Designing a nanobody against RNA polymerase subunit RpoH/Rpb5

The target is a protein containing the C-terminal domain of DNA-directed RNA polymerase subunit RpoH/Rpb5. Its sequence: MIDVKKHFLVPECEIISEKEKEELFKKYGKSLKRYPKIFSTDPLVRAIGAKVGDIIKIYRKEPHLKKTKTIYYRVVVEAK

The site spans a helix, a strand and neighbouring loops. The binder, a 119-residue nanobody, starts as: QVQLQESGGGLVQPGGSLRLSCAASGFISSDDVMSWVRQAPGEGREWVSSINLDGGPKYYADSVKGRFTIARDNVKNTLYLLMDSLKSDDTAVYYCARYRSRRRGRFSWGQGTQVTVSS

Modelled complex:
């Protein structure tokens, strides 16, 4: 059952700490090509106060999954 | 959980002006970001404007830039949206939203206030 009062356009997310960023780079490497991008002008970035260079961790629950949320990362980059 | 209450919506002619208010109760941190988001009938939610409560930058969607102004009264714990040069496309329910950056993923939403621009 989907609660119609929930805001599906604004996901649960956080700006990760420098410590978590370092741990992420240790685990998966420092290549920026590994991380999908999001522009600094994106409404989500502006609504959470993220800056260029921040990494946003997005939690997404699949409708039929009972357990854990799927985690996505986006690197904030400057808009052209 | 903070409680948010919007007010100031109404019916206005094209070219007119309105000021929306969002009164916040509960704890508000200087790390929070407050936003206006609108939803027209049959459409998804459109981000309108944001302000960082630490005195940081204000941002506007291209569709409202130059016409709308976001402002905060730090003493009254109230967020405003000053809307000028209103168009029929601005017709929507306007929601106030708060994101608590230190607690991550915690948006709080008001019930919304209706703005109708009738040509």
């Amino acid at each position: 059952m989907i609660d119609v009062k929930k805001h599906f356009l604004v996901p649960e997310c956080e700006i990760i700490s420098e410590k978590e960023k370092e741990e992420l780079f240790k685990k998966y490497g420092k290549s920026l090509k590994r991380y999908p991008k999001i522009f600094s002008t994106d409404p989500l970035v502006r609504a959470i106060g993220a800056k260029v260079g921040d990494i946003i961790k997005i939690y997404r629950k699949e409708p039929h999954l009972k357990k854990t949320k799927t985690i996505y990362y986006r690197v904030v980059v400057e808009a052209k | 959980q903070v409680q948010l209450q919007e007010s100031g919506g109404g019916l206005v002619q094209p070219g007119g002006s309105l000021r929306l208010s969002c009164a916040a109760s509960g704890f508000i941190s200087s790390d929070d970001v407050m936003s206006w988001v609108r939803q027209a009938p049959g459409e998804g939610r459109e981000w309108v404007s944001s302000i960082n409560l630490d005195g940081g930058p204000k941002y506007y969607a291209d569709s409202v830039k130059g016409r709308f102004t976001i402002a905060r009264d730090n003493v009254k714990n109230t967020l405003y949206l000053l809307m000028d040069s209103l168009k029929s496309d601005d017709t929507a329910v306007y929601y106030c939203a708060r994101y608590r950056s230190r607690r991550r993923g915690r948006f709080s939403w008001g019930q919304g206030t209706q703005v109708t621009v009738s040509s």

Numbering is sequential along each chain, not by an antibody scheme. Initially, binder Val33, Trp47, Tyr59, Tyr99 and Phe107 gather around the target helix bearing Arg46, Ala47 and Ile48, while CDR3 hydrogen-bonds to the strand at target Cys13. However plausible, all structures and binding effects here are computed, not measured.

How is binding affected by Val33Thr? Prediction: it isn't, really, so the start remains the incumbent. In CDR1, threonine keeps valine's packing against target Ala47 and Ile48 and adds a hydrogen bond to the target's Gly49 backbone. Binder Gly105, however, loses its backbone bond to target Cys13, perhaps cancelling the gain.

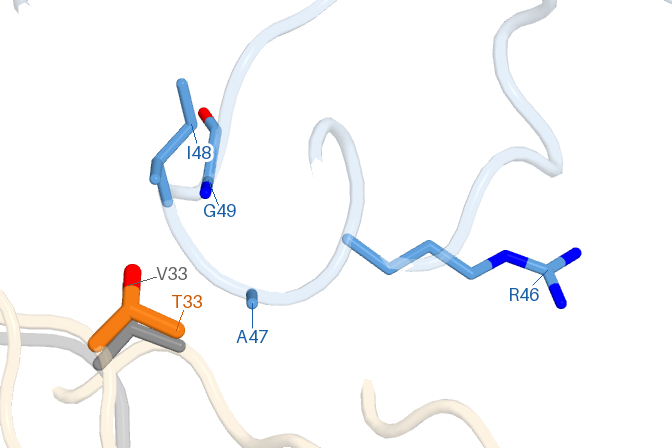
Val33Thr beside target Ala47, Ile48 and Gly49, with the old side chain gray, the new one orange and target residues blue. Only one of the repeated predictions is pictured each time, with dashes for its possible hydrogen bonds; only those that persist from model to model count as bonds in the text.

If we swap in Tyr59Asp, does the binder hold on any differently? Prediction: yes, it loses hold. This CDR2 tyrosine lies against target Arg46, and the mutant cannot be placed reliably. Arginine's flat, charged group may prefer an aromatic face here to a short acid.

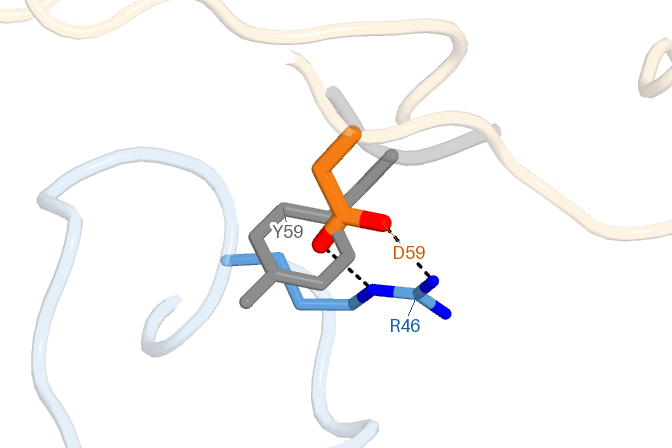
Tyr59Asp beside target Arg46.

Would Ser50Glu/Arg104Leu/Gly105Leu tighten or loosen the grip? Prediction: loosen it greatly. Binder Ser50 grazes the target helix and Arg104 the strand, where Gly105 bonds to target Cys13. No dependable pose emerges, and the blame cannot be divided.

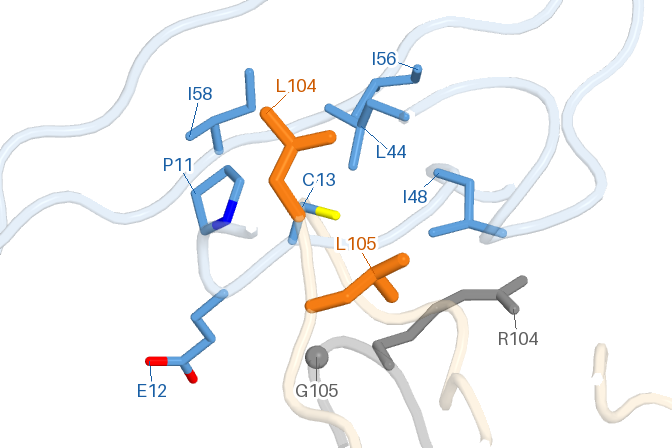
Arg104Leu/Gly105Leu laid onto the incumbent's pose, near target Pro11, Glu12 and Cys13.

How does Gly105Ile alone affect binding? Prediction: negatively. The mutant's placement is uncertain, but glycine's small size and flexibility plausibly let the CDR3 backbone approach target Cys13 in a way a branched side chain hinders.

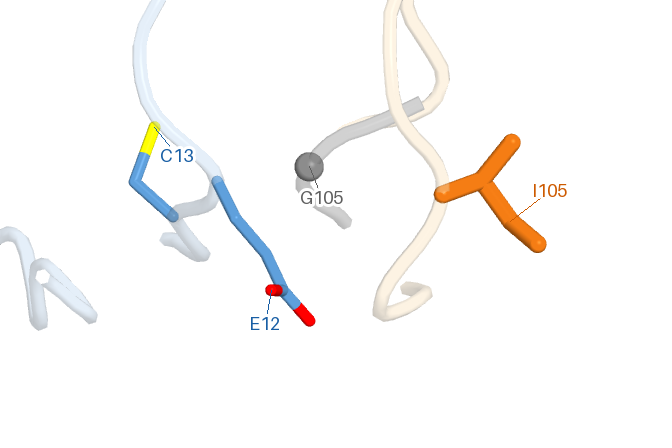
Gly105Ile beside target Glu12 and Cys13.

With Tyr59Gly/Arg104Trp/Gly105Val, does the binder hold on any differently? Prediction: yes, far more weakly. It gives up both the ring against target Arg46 and the glycine at target Cys13, and finds no convincing pose. Either loss could contribute, as could the bulky tryptophan.

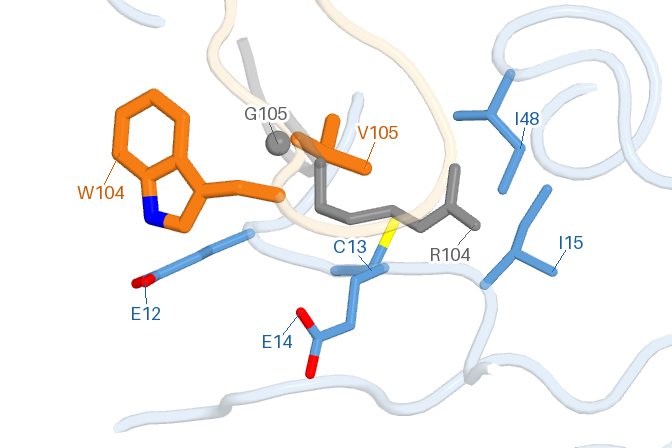
Arg104Trp/Gly105Val near target Glu12, Cys13 and Glu14.

Would Arg104Lys tighten or loosen the grip? Prediction: neither, likely, and the incumbent stays. Both positive side chains only brush target Cys13 and Glu14. Binder Arg45 and Trp47 gain contacts with target Phe8, to no evident benefit.

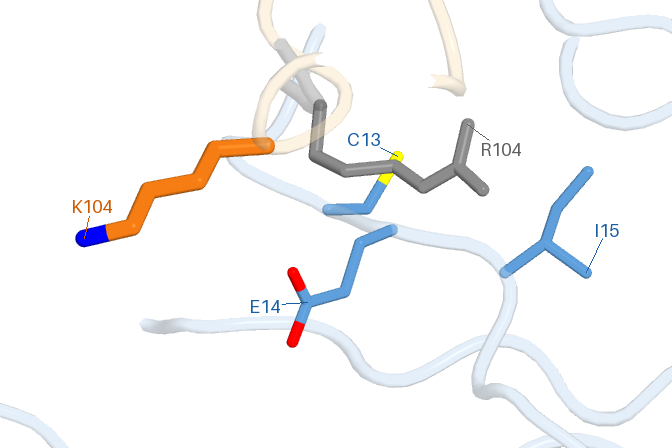
Arg104Lys beside target Cys13, Glu14 and Ile15.

How is binding affected by Tyr99Phe? Prediction: positively, making this the incumbent. Without its hydroxyl, the CDR3 ring no longer hydrogen-bonds to the backbone of target Cys13, but packs against that residue and still meets target Ile48. This greasy patch seems to suit a nonpolar ring. Framework contacts also appear, including a salt bridge from binder Glu43 to target Lys6.

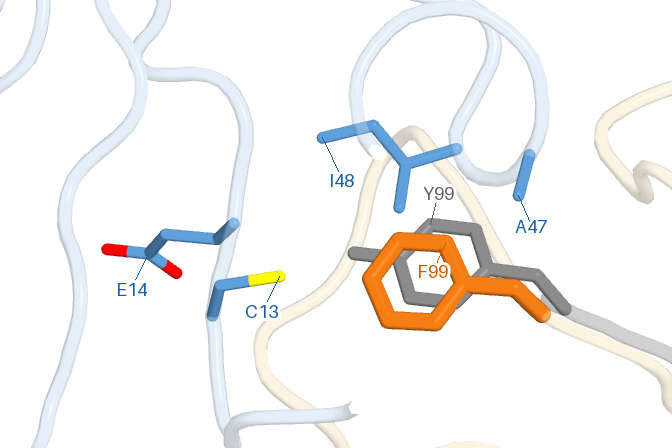
Tyr99Phe among target Cys13, Glu14, Ala47 and Ile48.

If we swap in Ser101Pro/Arg104Ser/Gly105Asn, does the hold change? Prediction: yes, it weakens sharply. In the incumbent, Ser101 skims the target, Arg104 forms a salt bridge with target Glu12, and Gly105 bonds to target Cys13. The mutant has no trustworthy pose; lost charge and a stiffer CDR3 are both possible causes.

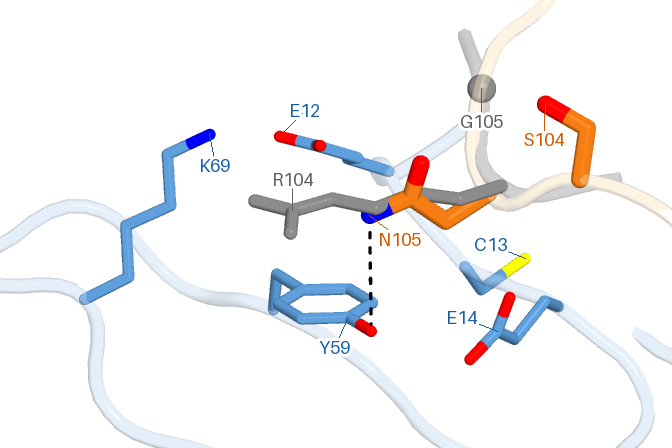
Arg104Ser/Gly105Asn near target Glu12, Cys13, Glu14, Tyr59 and Lys69.

Would Arg103Gly tighten or loosen the grip? Prediction: loosen it greatly. The mutant cannot be placed with confidence, yet this CDR3 arginine hardly reaches target Cys13 and Glu14, so the contacts do not explain the result.

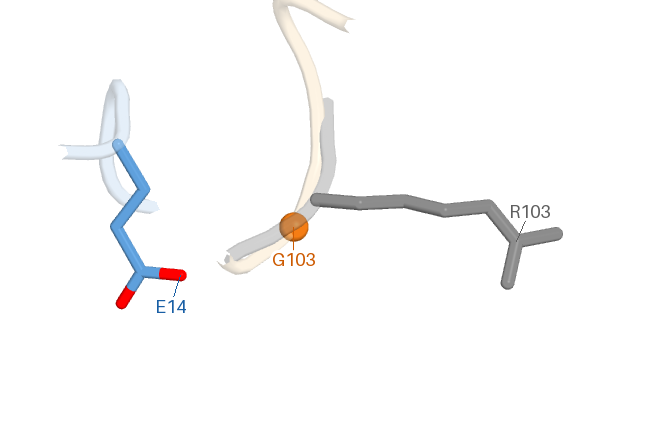
Arg103Gly beside target Glu14.

How is binding affected by Val33Thr/Arg102Gly/Arg103Gly? Prediction: negatively. Thr33 packs against target Ile48 and Gly49, leaving target Ala47, and framework contacts with target Lys6 and Phe8 disappear. Neither arginine grips the target firmly in the incumbent, so any effect of their removal may be indirect.

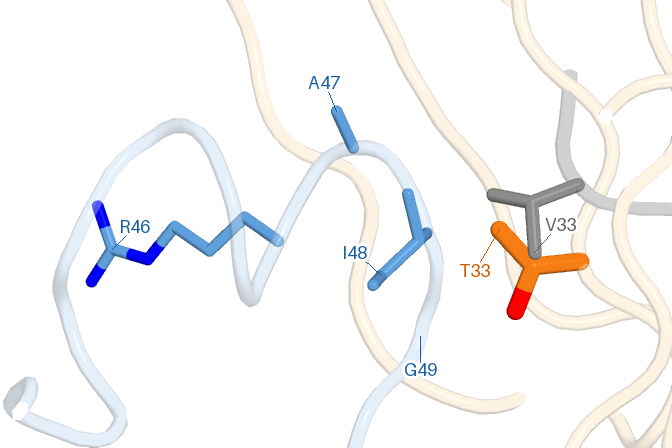
Val33Thr beside target Ala47, Ile48 and Gly49.

With Val33Tyr/Asn52Ser/Gly105Arg, does the binder hold on any differently? Prediction: yes, it loses hold. Tyr33 bonds to the target's Arg46 backbone, Ser52 loses asparagine's faint contacts, and Arg105 trades the bond to target Cys13 for a salt bridge with target Asp54. The binder shifts and sheds framework contacts with target Lys6 and Phe8, which may outweigh the new bonds.

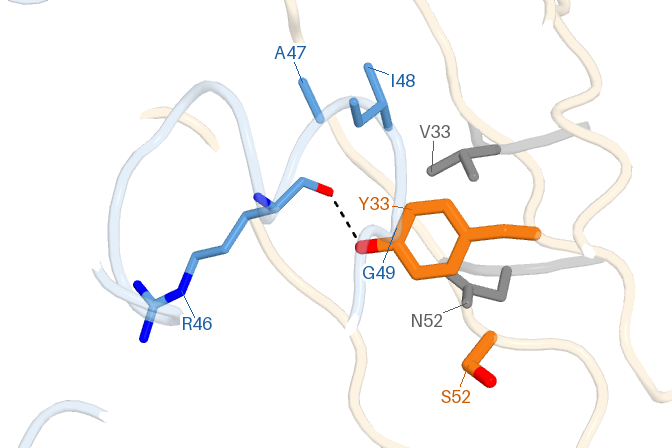
Val33Tyr/Asn52Ser near target Arg46, Ile48 and Gly49.

Would Ser35Phe tighten or loosen the grip? Prediction: loosen it greatly. The small CDR1 serine just reaches target Ala47, and with phenylalanine no reliable pose is found. There is probably too little room for a ring against the helix.

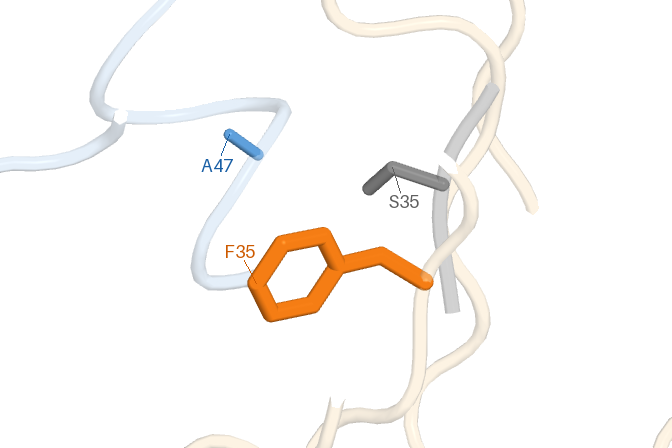
Ser35Phe beside target Ala47.

How is binding affected by Ser50Arg/Arg103Ser/Arg104Trp? Prediction: very negatively. The mutant removes two CDR3 charges, including the partner of target Glu12, and puts a positive charge where Ser50 grazes target Arg46. Electrostatics may be at fault, though the pose is too uncertain to tell.

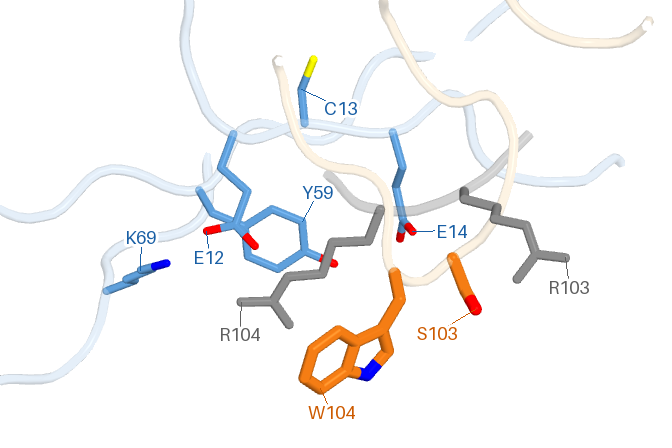
Arg103Ser/Arg104Trp laid onto the incumbent's pose, near target Glu12, Cys13 and Glu14.

If we swap in Ser101Arg/Arg106Ser, does the hold change? Prediction: yes, it holds on better, and both mutations join Tyr99Phe in the incumbent. Where serine only skims the surface, Arg101 lies against target Ile15 and bonds to the target's Gly49 backbone. Ser106 gives up a salt bridge with target Glu12 but removes a positive charge near target Lys69. Longer reach and relieved repulsion could each help, as could a new salt bridge from binder Glu46 to target Lys6.

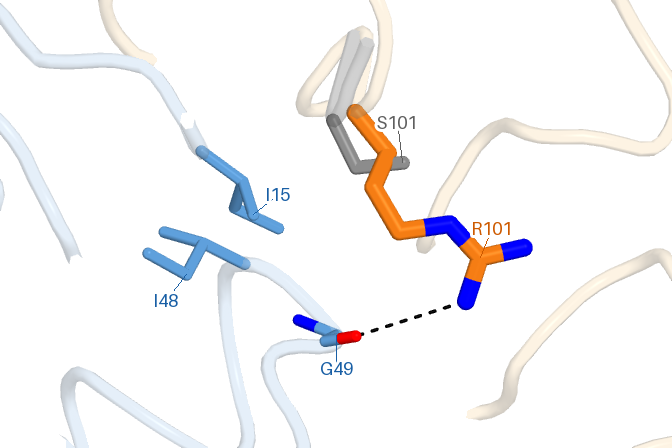
Ser101Arg beside target Ile15, Ile48 and Gly49.

Would Val33Thr/Ser35Ile/Arg103Gly tighten or loosen the grip? Prediction: tighten it, and all three enter the incumbent. Thr33 adds a hydrogen bond to the target's Ile48 backbone, Ile35 sits lightly by target Ala47 and Ile48, and Gly103 makes no lasting contact. The binder shifts, losing some framework contacts while its Arg45 and Trp47 pair backbone to backbone with target Val10 and Phe8, respectively. Alone in earlier backgrounds, Val33Thr is predicted neutral and Arg103Gly very harmful, so context appears to matter; no single mutation can take the credit.

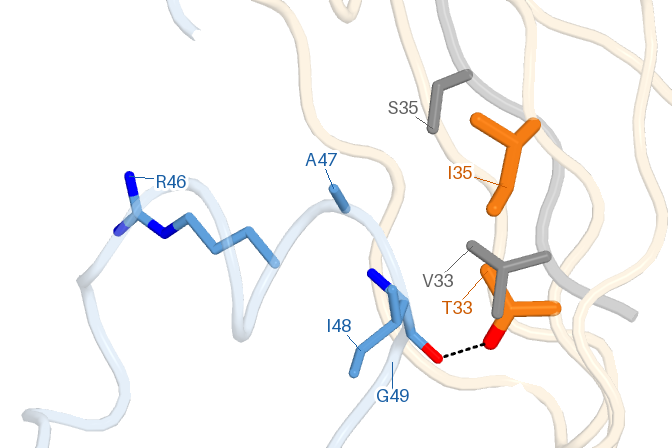
Val33Thr/Ser35Ile beside target Ala47, Ile48 and Gly49.

How is binding affected by Asn52Ser/Phe99Leu? Prediction: very negatively. Phe99 spans target Cys13, Glu14, Ile15 and Ile48, whereas leucine keeps only the last. Losing this bridge between strand and helix is a plausible cause, though Ser52 also gives up slight contacts with target Gly49 and Lys51.

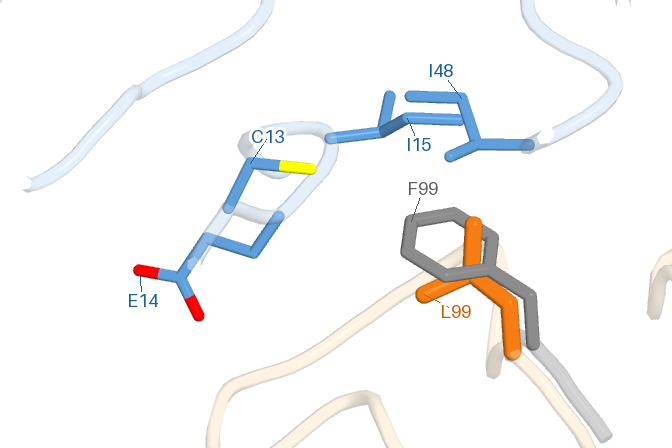
Phe99Leu among target Cys13, Glu14, Ile15 and Ile48.

With Tyr59Trp/Ser106Asn, does the binder hold on any differently? Prediction: yes, it loses hold. Tryptophan still rests against target Arg46, but Asn106 lacks the hydrogen bond that Ser106 now makes to the target's Cys13 backbone. The salt bridge from binder Asp89 to target Lys5 also goes. Serine may fit the strand better, though neither mutation is tested alone.

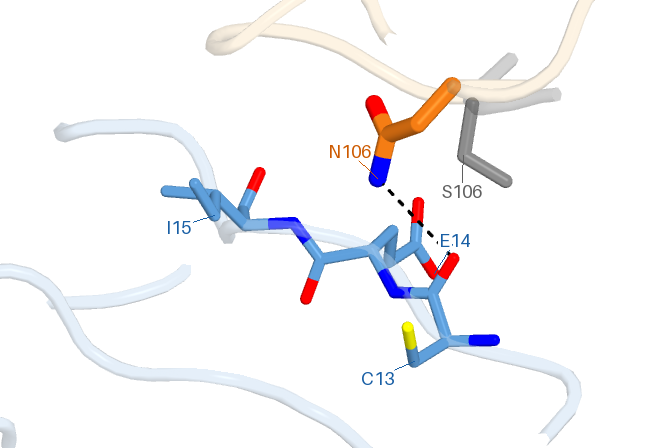
Ser106Asn beside target Cys13, Glu14 and Ile15.

The best design overall carries Val33Thr/Ser35Ile/Tyr99Phe/Ser101Arg/Arg103Gly/Arg106Ser. It is predicted to bind far better than the start, with moderate confidence in the modelled interface. Its sequence: QVQLQESGGGLVQPGGSLRLSCAASGFISSDDTMIWVRQAPGEGREWVSSINLDGGPKYYADSVKGRFTIARDNVKNTLYLLMDSLKSDDTAVYYCARFRRRGRGSFSWGQGTQVTVSS

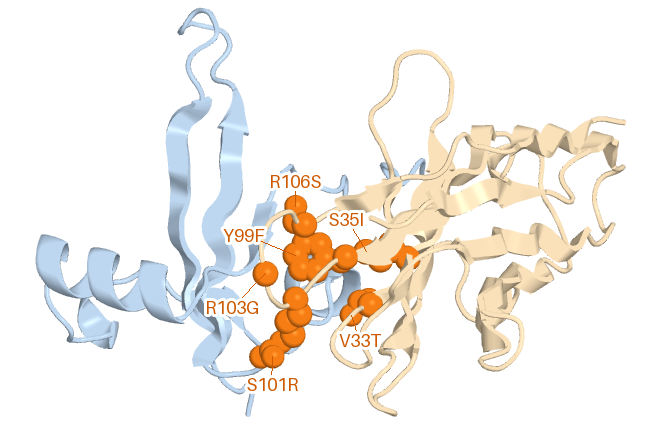
The final complex, with the target pale blue, the binder pale orange and side chains that differ from the start as orange spheres.

What, then, does this target want? The predictions favor nonpolar rings at binder positions 99 and 107, covering target Cys13 and Ile48, and an aromatic at 59 against target Arg46. Around that core they favor small hydroxyl-bearing residues at 33, 50 and 106, bonding to the target's backbone, and framework Arg45 and Trp47 pairing with its N-terminal loop. Complementary charges complete the interface: binder Arg101 with target Asp54, binder Asp54 with target Lys51, and binder Asp89 with target Lys5.

The predictions disfavor aspartate at binder position 59 and a bulky ring at 35. Every mutant replacing Gly105 also fares worse, as do those with leucine at 99 or no positive charge at 104, though those two lessons come only from combined mutations.